A nanobody against the putative monooxygenase YcnE

The starting design was a nanobody (VHH) that sat against the putative monooxygenase YcnE, from Alphaproteobacteria, mainly through its CDR3 loop. All structures here were modeled, so every effect on binding is a prediction rather than a measurement.

Target sequence: MLIVTGTVEVSVEGVEKAAKAAQEMVAETVKEPGCLIYEFSQILGHANRFRVYEEWQDQAALEAHFSAPHMAAFQAVLGEVGVTSSDIYRVAGGEKQPLR

Starting design: EVQLVESGGGLVQPGGSLRLSCAASGFTFSNYYMSWVRQAPGKGLEWIGRIDLGGSTDYNPSLKSLVTISRDNSKNTLYLQMNSLRAEDTATYYCARIFLLYPNISPEDLGLLDYWGQGTTVTVSS

Computed backbone of the complex, before any changes:
């Protein structure tokens, strides 16, 4: 099981368009085989900064995700609005365990 | 239409230096992370490195002492400076554009490169 998480920041002018595109991206991504969780969250106090949180069954599922048509569509919108920073990383080799 | 056109390849002696250029058009170049990849004759693709929007770079550890990636957003141009070239650096060198969302996830993952140039060939030979 892989976790993909981090933050992406868009232009202030592009926030509404980016948020709408992210909703559409989530709607399609959750249908992908091996997608366990796929969420975007807006950071409190930083309207143009979003946290992504993803869980994938394995590396193959994640790699198939990179080739999805909805990924290409989402990237086109992000290219129009402008991404001012992106710090998203993969966490591998961990297991989810109950807090207690 | 997205286009990436590499230039500056050619024949160079061992120990020499070479600067490759990649002219970008059809997209807002300053909004994209960019990457260089190479392929030696009869070998697989080898990731060289990437450059973010502000000019910060990340390199394949095996090549980081030999290469420098830079960009000039005012000219829509990506550069690869190579120094102390060896015969094993003989390859076709490709400029490529990185997906905006996942530039950091797997820097060696070539599936994150959505558009590629035609390549320019570098031959290191005495």
């Amino acid at each position: 099981m892989l976790i993909v998480t981090g933050t992406v920041e868009v232009s202030v002018e592009g926030v509404e368009k980016a948020a709408k595109a992210a909703q559409e991206m989530v709607a399609e991504t959750v249908k992908e085989p091996g997608c366990l969780i796929y969420e975007f969250s807006q950071i409190l106090g930083h309207a143009n900064r979003f946290r992504v949180y993803e869980e994938w069954q394995d590396q193959a599922a994640l790699e198939a995700h990179f080739s999805a048509p909805h990924m290409a569509a989402f990237q086109a919108v992000l290219g129009e609005v402008g991404v001012t920073s992106s710090d998203i990383y993969r966490v591998a080799g961990g297991e989810k365990q109950p807090l207690r | 239409e997205v286009q990436l056109v590499e230039s500056g390849g050619g024949l160079v002696q061992p120990g020499g230096s070479l600067r490759l250029s990649c002219a970008a058009s059809g997209f807002t170049f300053s909004n994209y992370y960019m990457s260089w990849v190479r392929q030696a004759p009869g070998k697989g693709l080898e990731w060289i490195g990437r450059i973010d929007l502000g000019g910060s770079t990340d390199y394949n550890p095996s090549l980081k002492s030999l290469v420098t990636i830079s960009r000039d957003n005012s000219k829509n141009t990506l550069y690869l400076q190579m120094n102390s070239l060896r015969a094993e650096d003989t390859a076709t060198y490709y400029c490529a554009r990185i997906f905006l969302l996942y530039p950091n996830i797997s820097p060696e993952d070539l599936g994150l490169l959505d558009y590629w140039g035609q390549g320019t060939t570098v031959t290191v030979s005495s």

Residues are numbered sequentially along each chain, not by an antibody scheme. The binder's Tyr102 reached between the target's helices and strands, hydrogen bonding to target Tyr38, Glu54 and His65. Beside it, binder Phe99, Leu100 and Leu101 covered a largely nonpolar surface that included target Phe66, Met71, Phe74 and Leu78, while binder Ile105 and Ser106 met the strand carrying target Arg90. Each step made substitutions in the best binder so far, called the reference, and was compared with it.

Step 1. Glycine 111 to aspartate left predicted binding about the same and was not kept. The glycine had only grazed target Phe66. The aspartate rested on that ring but brought a negative charge near target Glu63, so gain and repulsion may have canceled.

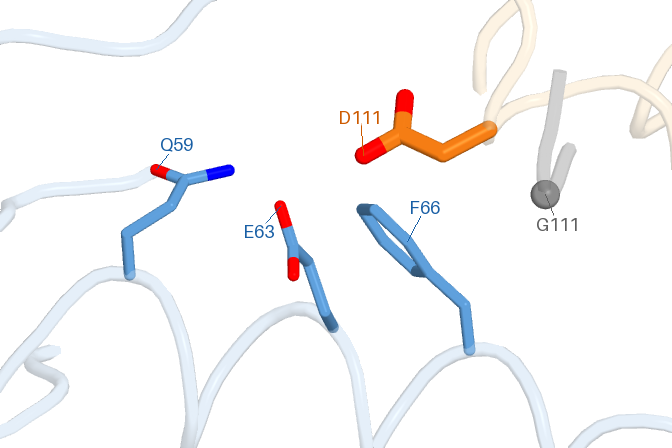
Glycine 111 to aspartate near target Gln59, Glu63 and Phe66, with the old residue gray, the new one orange and the target's residues blue. The close-ups each come from a single predicted structure, whose polar contacts are dashed; a bond that most other predictions lack is treated as absent in the text.

Step 2. Leucine 100 to tyrosine, leucine 101 to alanine and asparagine 104 to aspartate were together predicted to bind worse and were dropped. The variant could not be placed reliably, leaving its contacts unknown. The leucines had covered target Phe74, Leu78, Val83 and Ile88, and disturbing that nonpolar fit was a plausible cause.

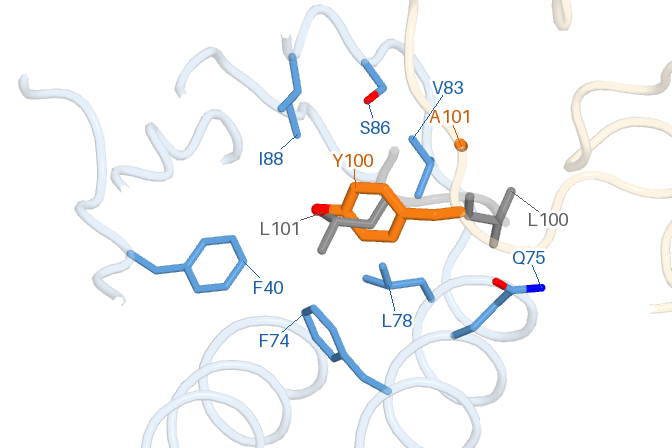
Leucine 100 to tyrosine and leucine 101 to alanine, laid onto the earlier design's pose, with target Phe74, Leu78 and Val83.

Step 3. Tyrosine 32 to valine, tyrosine 33 to phenylalanine and phenylalanine 99 to leucine came out about level in the prediction, and the reference stood. Leu99 touched target Phe66, Met71 and Gln75, as the ring had. Without its hydroxyl, position 33 lost a hydrogen bond to the backbone of target Ser86, perhaps offset by a new salt bridge from binder Asp109 to target Arg90.

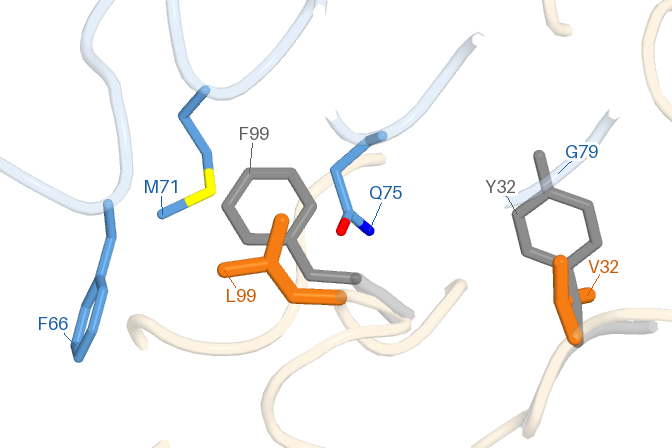
Phenylalanine 99 to leucine and tyrosine 32 to valine, with target Phe66, Met71, Gln75 and Gly79.

Step 4. Asparagine 104 to glutamine made no clear difference to predicted binding and was not kept. Both amides merely brushed the target around Ser86 to Ile88, so the extra length apparently found little to hold.

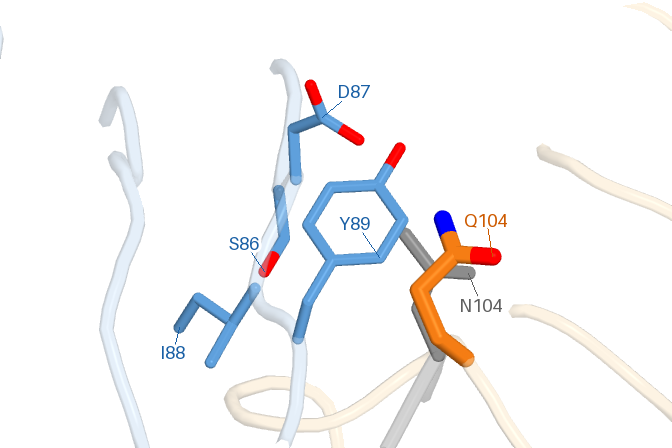
Asparagine 104 to glutamine, beside target Ser86, Asp87, Ile88 and Tyr89.

Step 5. Threonine 28 to valine, phenylalanine 99 to asparagine and serine 106 to aspartate were predicted to bind better, and this design became the reference. Position 99 traded packing against target Phe66 and Met71 for a hydrogen bond to target Gln75. At 106, a hydrogen bond to target Arg90 became a salt bridge, while Val28 only skimmed target Gly79. Either polar pairing could have contributed, but this step did not separate them.

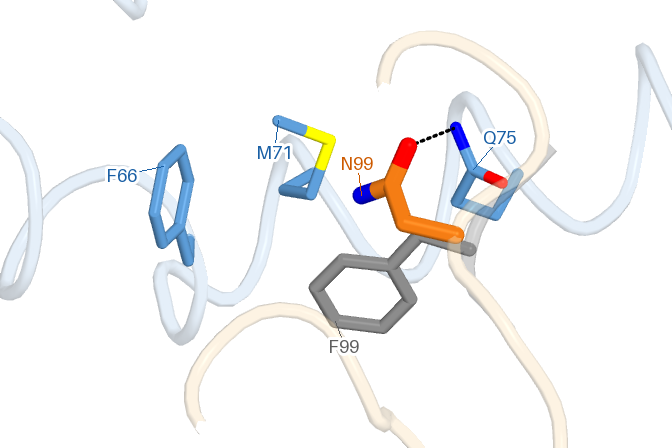
Phenylalanine 99 to asparagine, with target Phe66, Met71 and Gln75.

Step 6. Asparagine 31 to serine, leucine 100 to serine and leucine 101 to valine came out far behind in the prediction and were dropped. In the reference, Asn31 hydrogen bonded to the backbone of target Gly79, and the leucines lay against target Val8, Phe74, Leu78, Val83 and Ile88. Shorter side chains may have failed to reach these partners, though the variant's placement was too uncertain to tell.

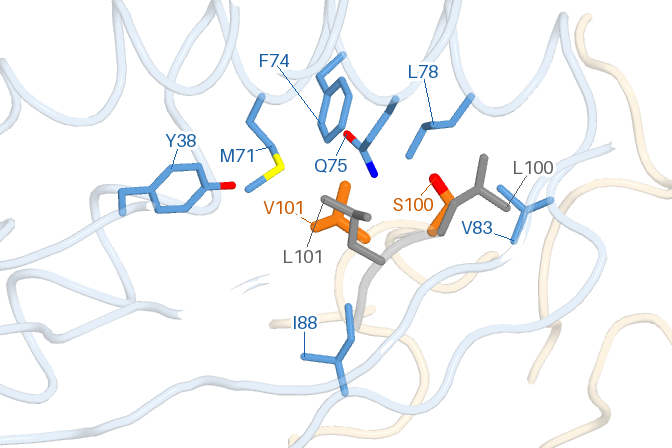
Leucine 101 to valine and leucine 100 to serine, with target Phe74, Leu78, Val83 and Ile88.

Step 7. Tyrosine 32 to tryptophan was predicted to bind far better and was carried forward. The tyrosine had lain on target Gly79 and hydrogen bonded to the backbone of target Gln75. Tryptophan gave up that bond and packed against both residues. Glycine leaves a helix surface exposed, and the broad indole ring probably covered it more fully.

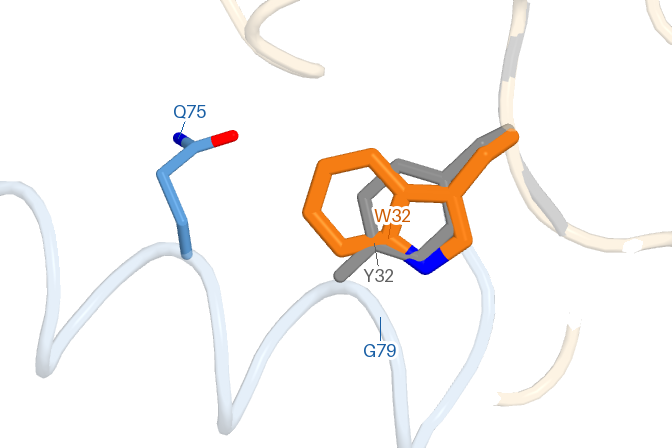
Tyrosine 32 to tryptophan, with target Gln75 and Gly79.

Step 8. Asparagine 99 to aspartate was expected to hurt binding greatly, so asparagine stayed. Both residues hydrogen bonded to target Gln75, and the contacts did not explain the gap. One possibility was the cost of drawing a charged group out of water without a positive partner.

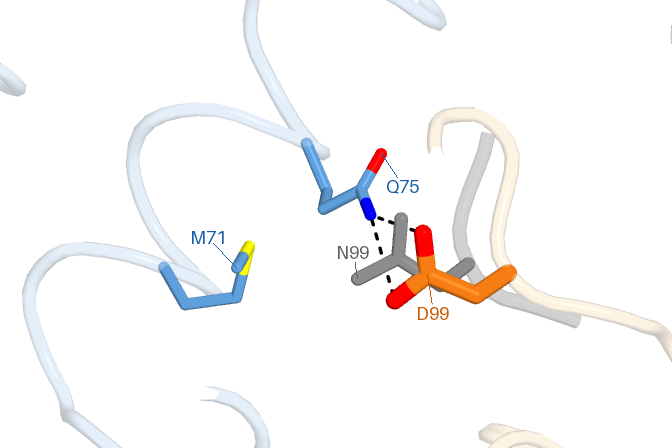
Asparagine 99 to aspartate, with target Met71 and Gln75.

Step 9. Asparagine 99 to phenylalanine, a return to the starting residue, came out far behind in the prediction and was dropped. The ring regained target Phe66 and Met71 but could not hydrogen bond to target Gln75, and binder Tyr102 lost touch with target Val4. Together with step 8, this suggested that a neutral amide suited the position, at least with Trp32 present.

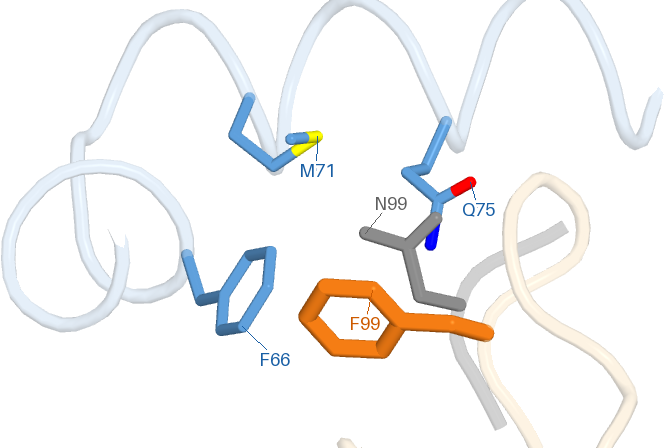
Asparagine 99 to phenylalanine, with target Phe66, Met71 and Gln75.

Step 10. Leucine 101 to tyrosine, asparagine 104 to valine and aspartate 109 to tryptophan were predicted to bind far worse and were not kept. Tyr101 reached target Phe40 and Val52 and hydrogen bonded to target Glu54, but left target Met71, Leu78 and Ile88. Position 104 stayed marginal, and Trp109 replaced a charge near target Glu63 with packing on target Leu62 and Phe66. The new contacts may not have repaid the loss of leucine's fit.

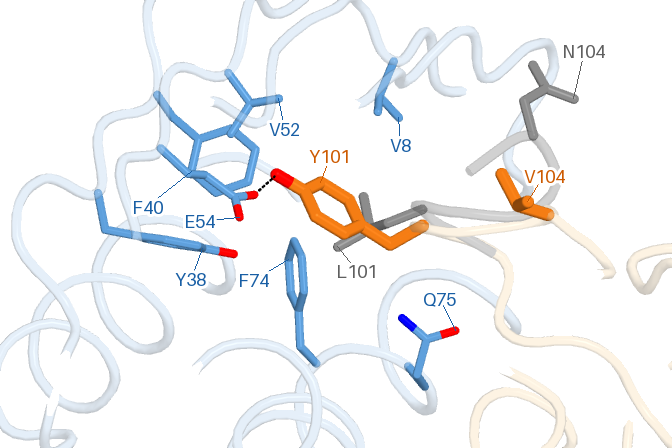
Leucine 101 to tyrosine and asparagine 104 to valine, with target Val8, Phe40, Val52 and Glu54.

Step 11. Valine 28 to threonine, glycine 54 to lysine and isoleucine 105 to leucine came out ahead in the prediction and formed the new reference. Ile105 had touched only target Tyr89, whereas leucine, which branches farther from the backbone, also reached target Phe66 and Arg90. The restored Thr28 hardly met the target and Lys54 had no lasting contact, making Leu105 the likeliest contributor, though it was not tested alone.

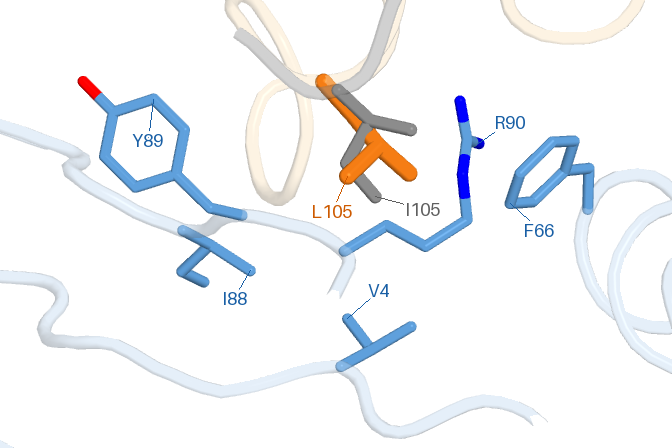
Isoleucine 105 to leucine, with target Phe66, Tyr89 and Arg90.

Step 12. Asparagine 99 to histidine, asparagine 104 to glycine and leucine 105 to alanine were expected to hurt badly and were dropped. His99 kept the hydrogen bond to target Gln75. However, Gly104 lost the bond that the reference's asparagine made to the backbone of target Ser86, and Ala105 lost all of leucine's packing. Binder Tyr102 also lost its bond to target Glu54, suggesting a loop less well seated along the strands.

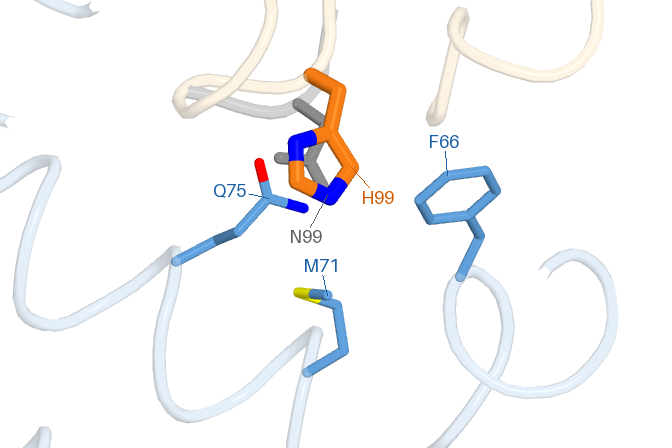
Asparagine 99 to histidine, with target Phe66, Met71 and Gln75.

Step 13. With tryptophan 32 to histidine, asparagine 99 to leucine and leucine 100 to threonine, the design was predicted to bind far worse, and the reference stood. The smaller ring at 32 left target Gln75 and scarcely reached target Gly79. Leu99 could not hydrogen bond to that glutamine, while Thr100 still touched target Leu78 and Val83. The losses along the helix probably added up.

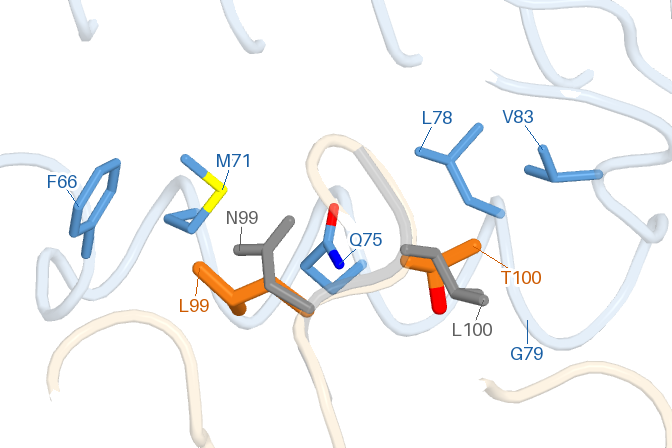
Leucine 100 to threonine and asparagine 99 to leucine, with target Phe66, Gln75, Leu78 and Val83.

Step 14. Tryptophan 32 to leucine came out behind in the prediction, so tryptophan stayed. Leucine held neither target Gln75 nor Gly79, and neighboring binder Asn31 lost its hydrogen bond to that glycine's backbone. Nonpolar character alone seemed insufficient without the indole's reach and flat face.

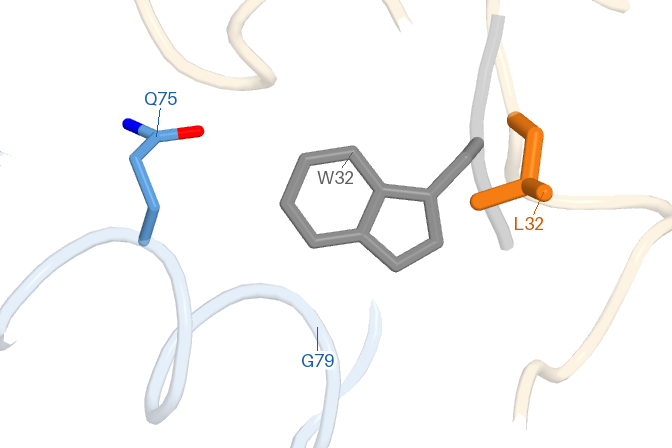
Tryptophan 32 to leucine, with target Gln75 and Gly79.

Step 15. Leucine 100 to phenylalanine, tyrosine 102 to glycine and aspartate 109 to isoleucine were expected to hurt greatly and were not kept. Glycine gave up the tyrosine's packing and its hydrogen bonds to target Glu54 and His65, making only a backbone bond to target Ser86. Phe100 added contact with target Gly79, Ile109 found no stable partner, and the binder shifted on the target. Emptying the tyrosine's pocket was a likely cause.

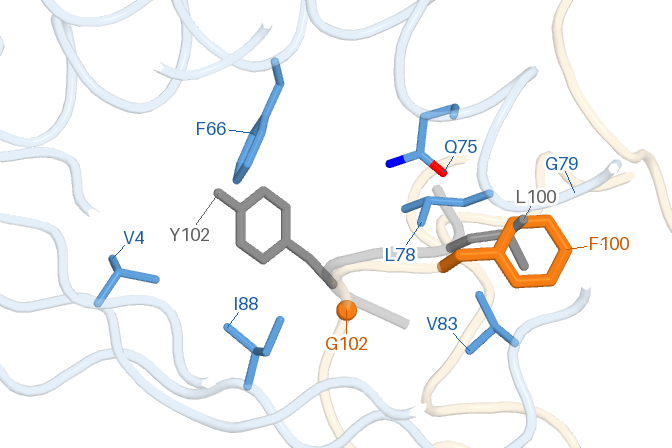
Leucine 100 to phenylalanine and tyrosine 102 to glycine, with target Val4, Phe66, Leu78 and Ile88.

Step 16. Serine 56 to aspartate left the prediction essentially unchanged, and serine stayed. Neither residue made lasting contact with the target, consistent with this CDR2 position lying outside the interface.

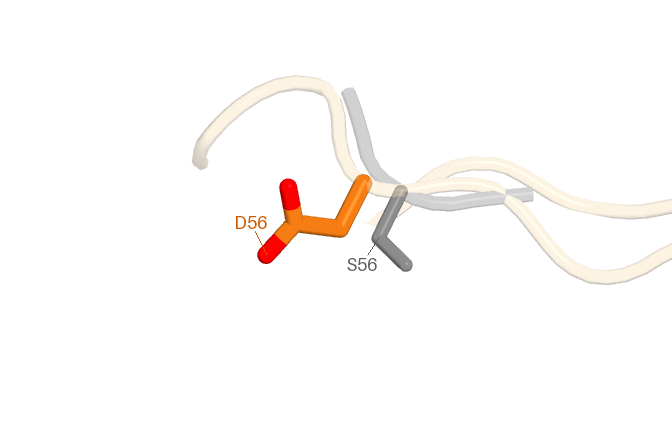
Serine 56 to aspartate, with no target residue close enough to be drawn.

Step 17. Leucine 100 to glycine, leucine 105 to phenylalanine and aspartate 109 to threonine came out far behind in the prediction and were dropped. Phe105 kept leucine's partners, and Thr109 shed the charge and touched target Phe66. Gly100 kept its backbone bond to target Gln75 but no longer covered target Leu78 and Val83, and binder Tyr102 lost its bond to target His65. Those losses offered the simplest explanation.

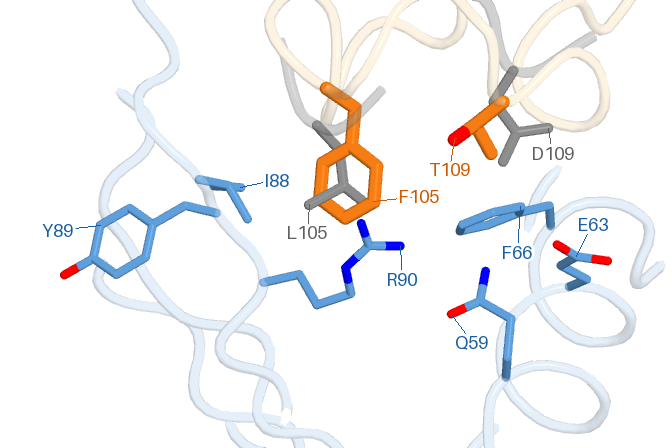
Leucine 105 to phenylalanine and aspartate 109 to threonine, with target Glu63, Phe66, Tyr89 and Arg90.

Step 18. Leucine 100 to histidine, tyrosine 102 to phenylalanine and aspartate 114 to serine were predicted to bind far worse and were not kept. Lacking the hydroxyl, Phe102 lost the bonds to target Glu54 and His65 and touched only target Phe66 and Ile88. His100 set a polar ring against nonpolar target Leu78 and Val83, and position 114 lost a faint contact with target Gln75. Either of the first two changes could have been costly.

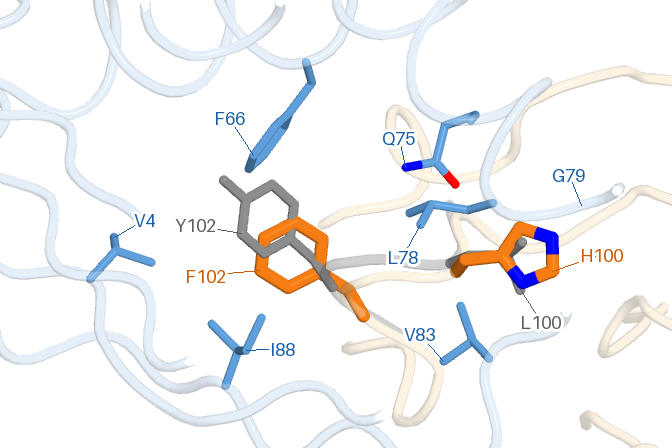
Tyrosine 102 to phenylalanine and leucine 100 to histidine, with target Phe66, Leu78, Val83 and Ile88.

The best design was the reference from step 11. It was predicted to bind far better than the start, with a confidently modeled interface, and differed from it by carrying Trp32, Lys54, Asn99, Leu105 and Asp106.

Final design: EVQLVESGGGLVQPGGSLRLSCAASGFTFSNWYMSWVRQAPGKGLEWIGRIDLKGSTDYNPSLKSLVTISRDNSKNTLYLQMNSLRAEDTATYYCARINLLYPNLDPEDLGLLDYWGQGTTVTVSS

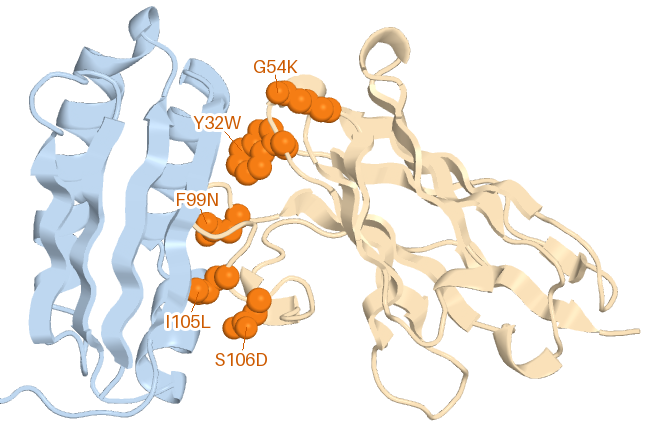
The whole final complex, with the target pale blue, the binder pale orange and the side chains that differ from the start as orange spheres.

The predictions favored a binder built around Leu100, Leu101 and Tyr102. The leucines covered nonpolar target residues including Phe74, Leu78, Val83 and Ile88, while the tyrosine offered both a ring for packing and a hydroxyl for target Glu54 and His65. Every step that altered this core fell behind, although each included other substitutions.

Around the core, the clearest preferences were a broad tryptophan ring at binder position 32, over target Gln75 and Gly79, and a neutral asparagine at 99, bonded to the same glutamine. Grouped substitutions gave weaker support for leucine at 105, spanning target Phe66 and Tyr89, and for an acidic residue at 106, opposite target Arg90. Binder Asn31 and Asn104 added hydrogen bonds to the target's backbone.

The predictions argued against shrinking the core residues or swapping them for other rings, against leucine at 32, and against aspartate or phenylalanine at 99. Removing the like charge of binder Asp109 near target Glu63 was never tried alone, and it did not rescue any design whose core had been altered.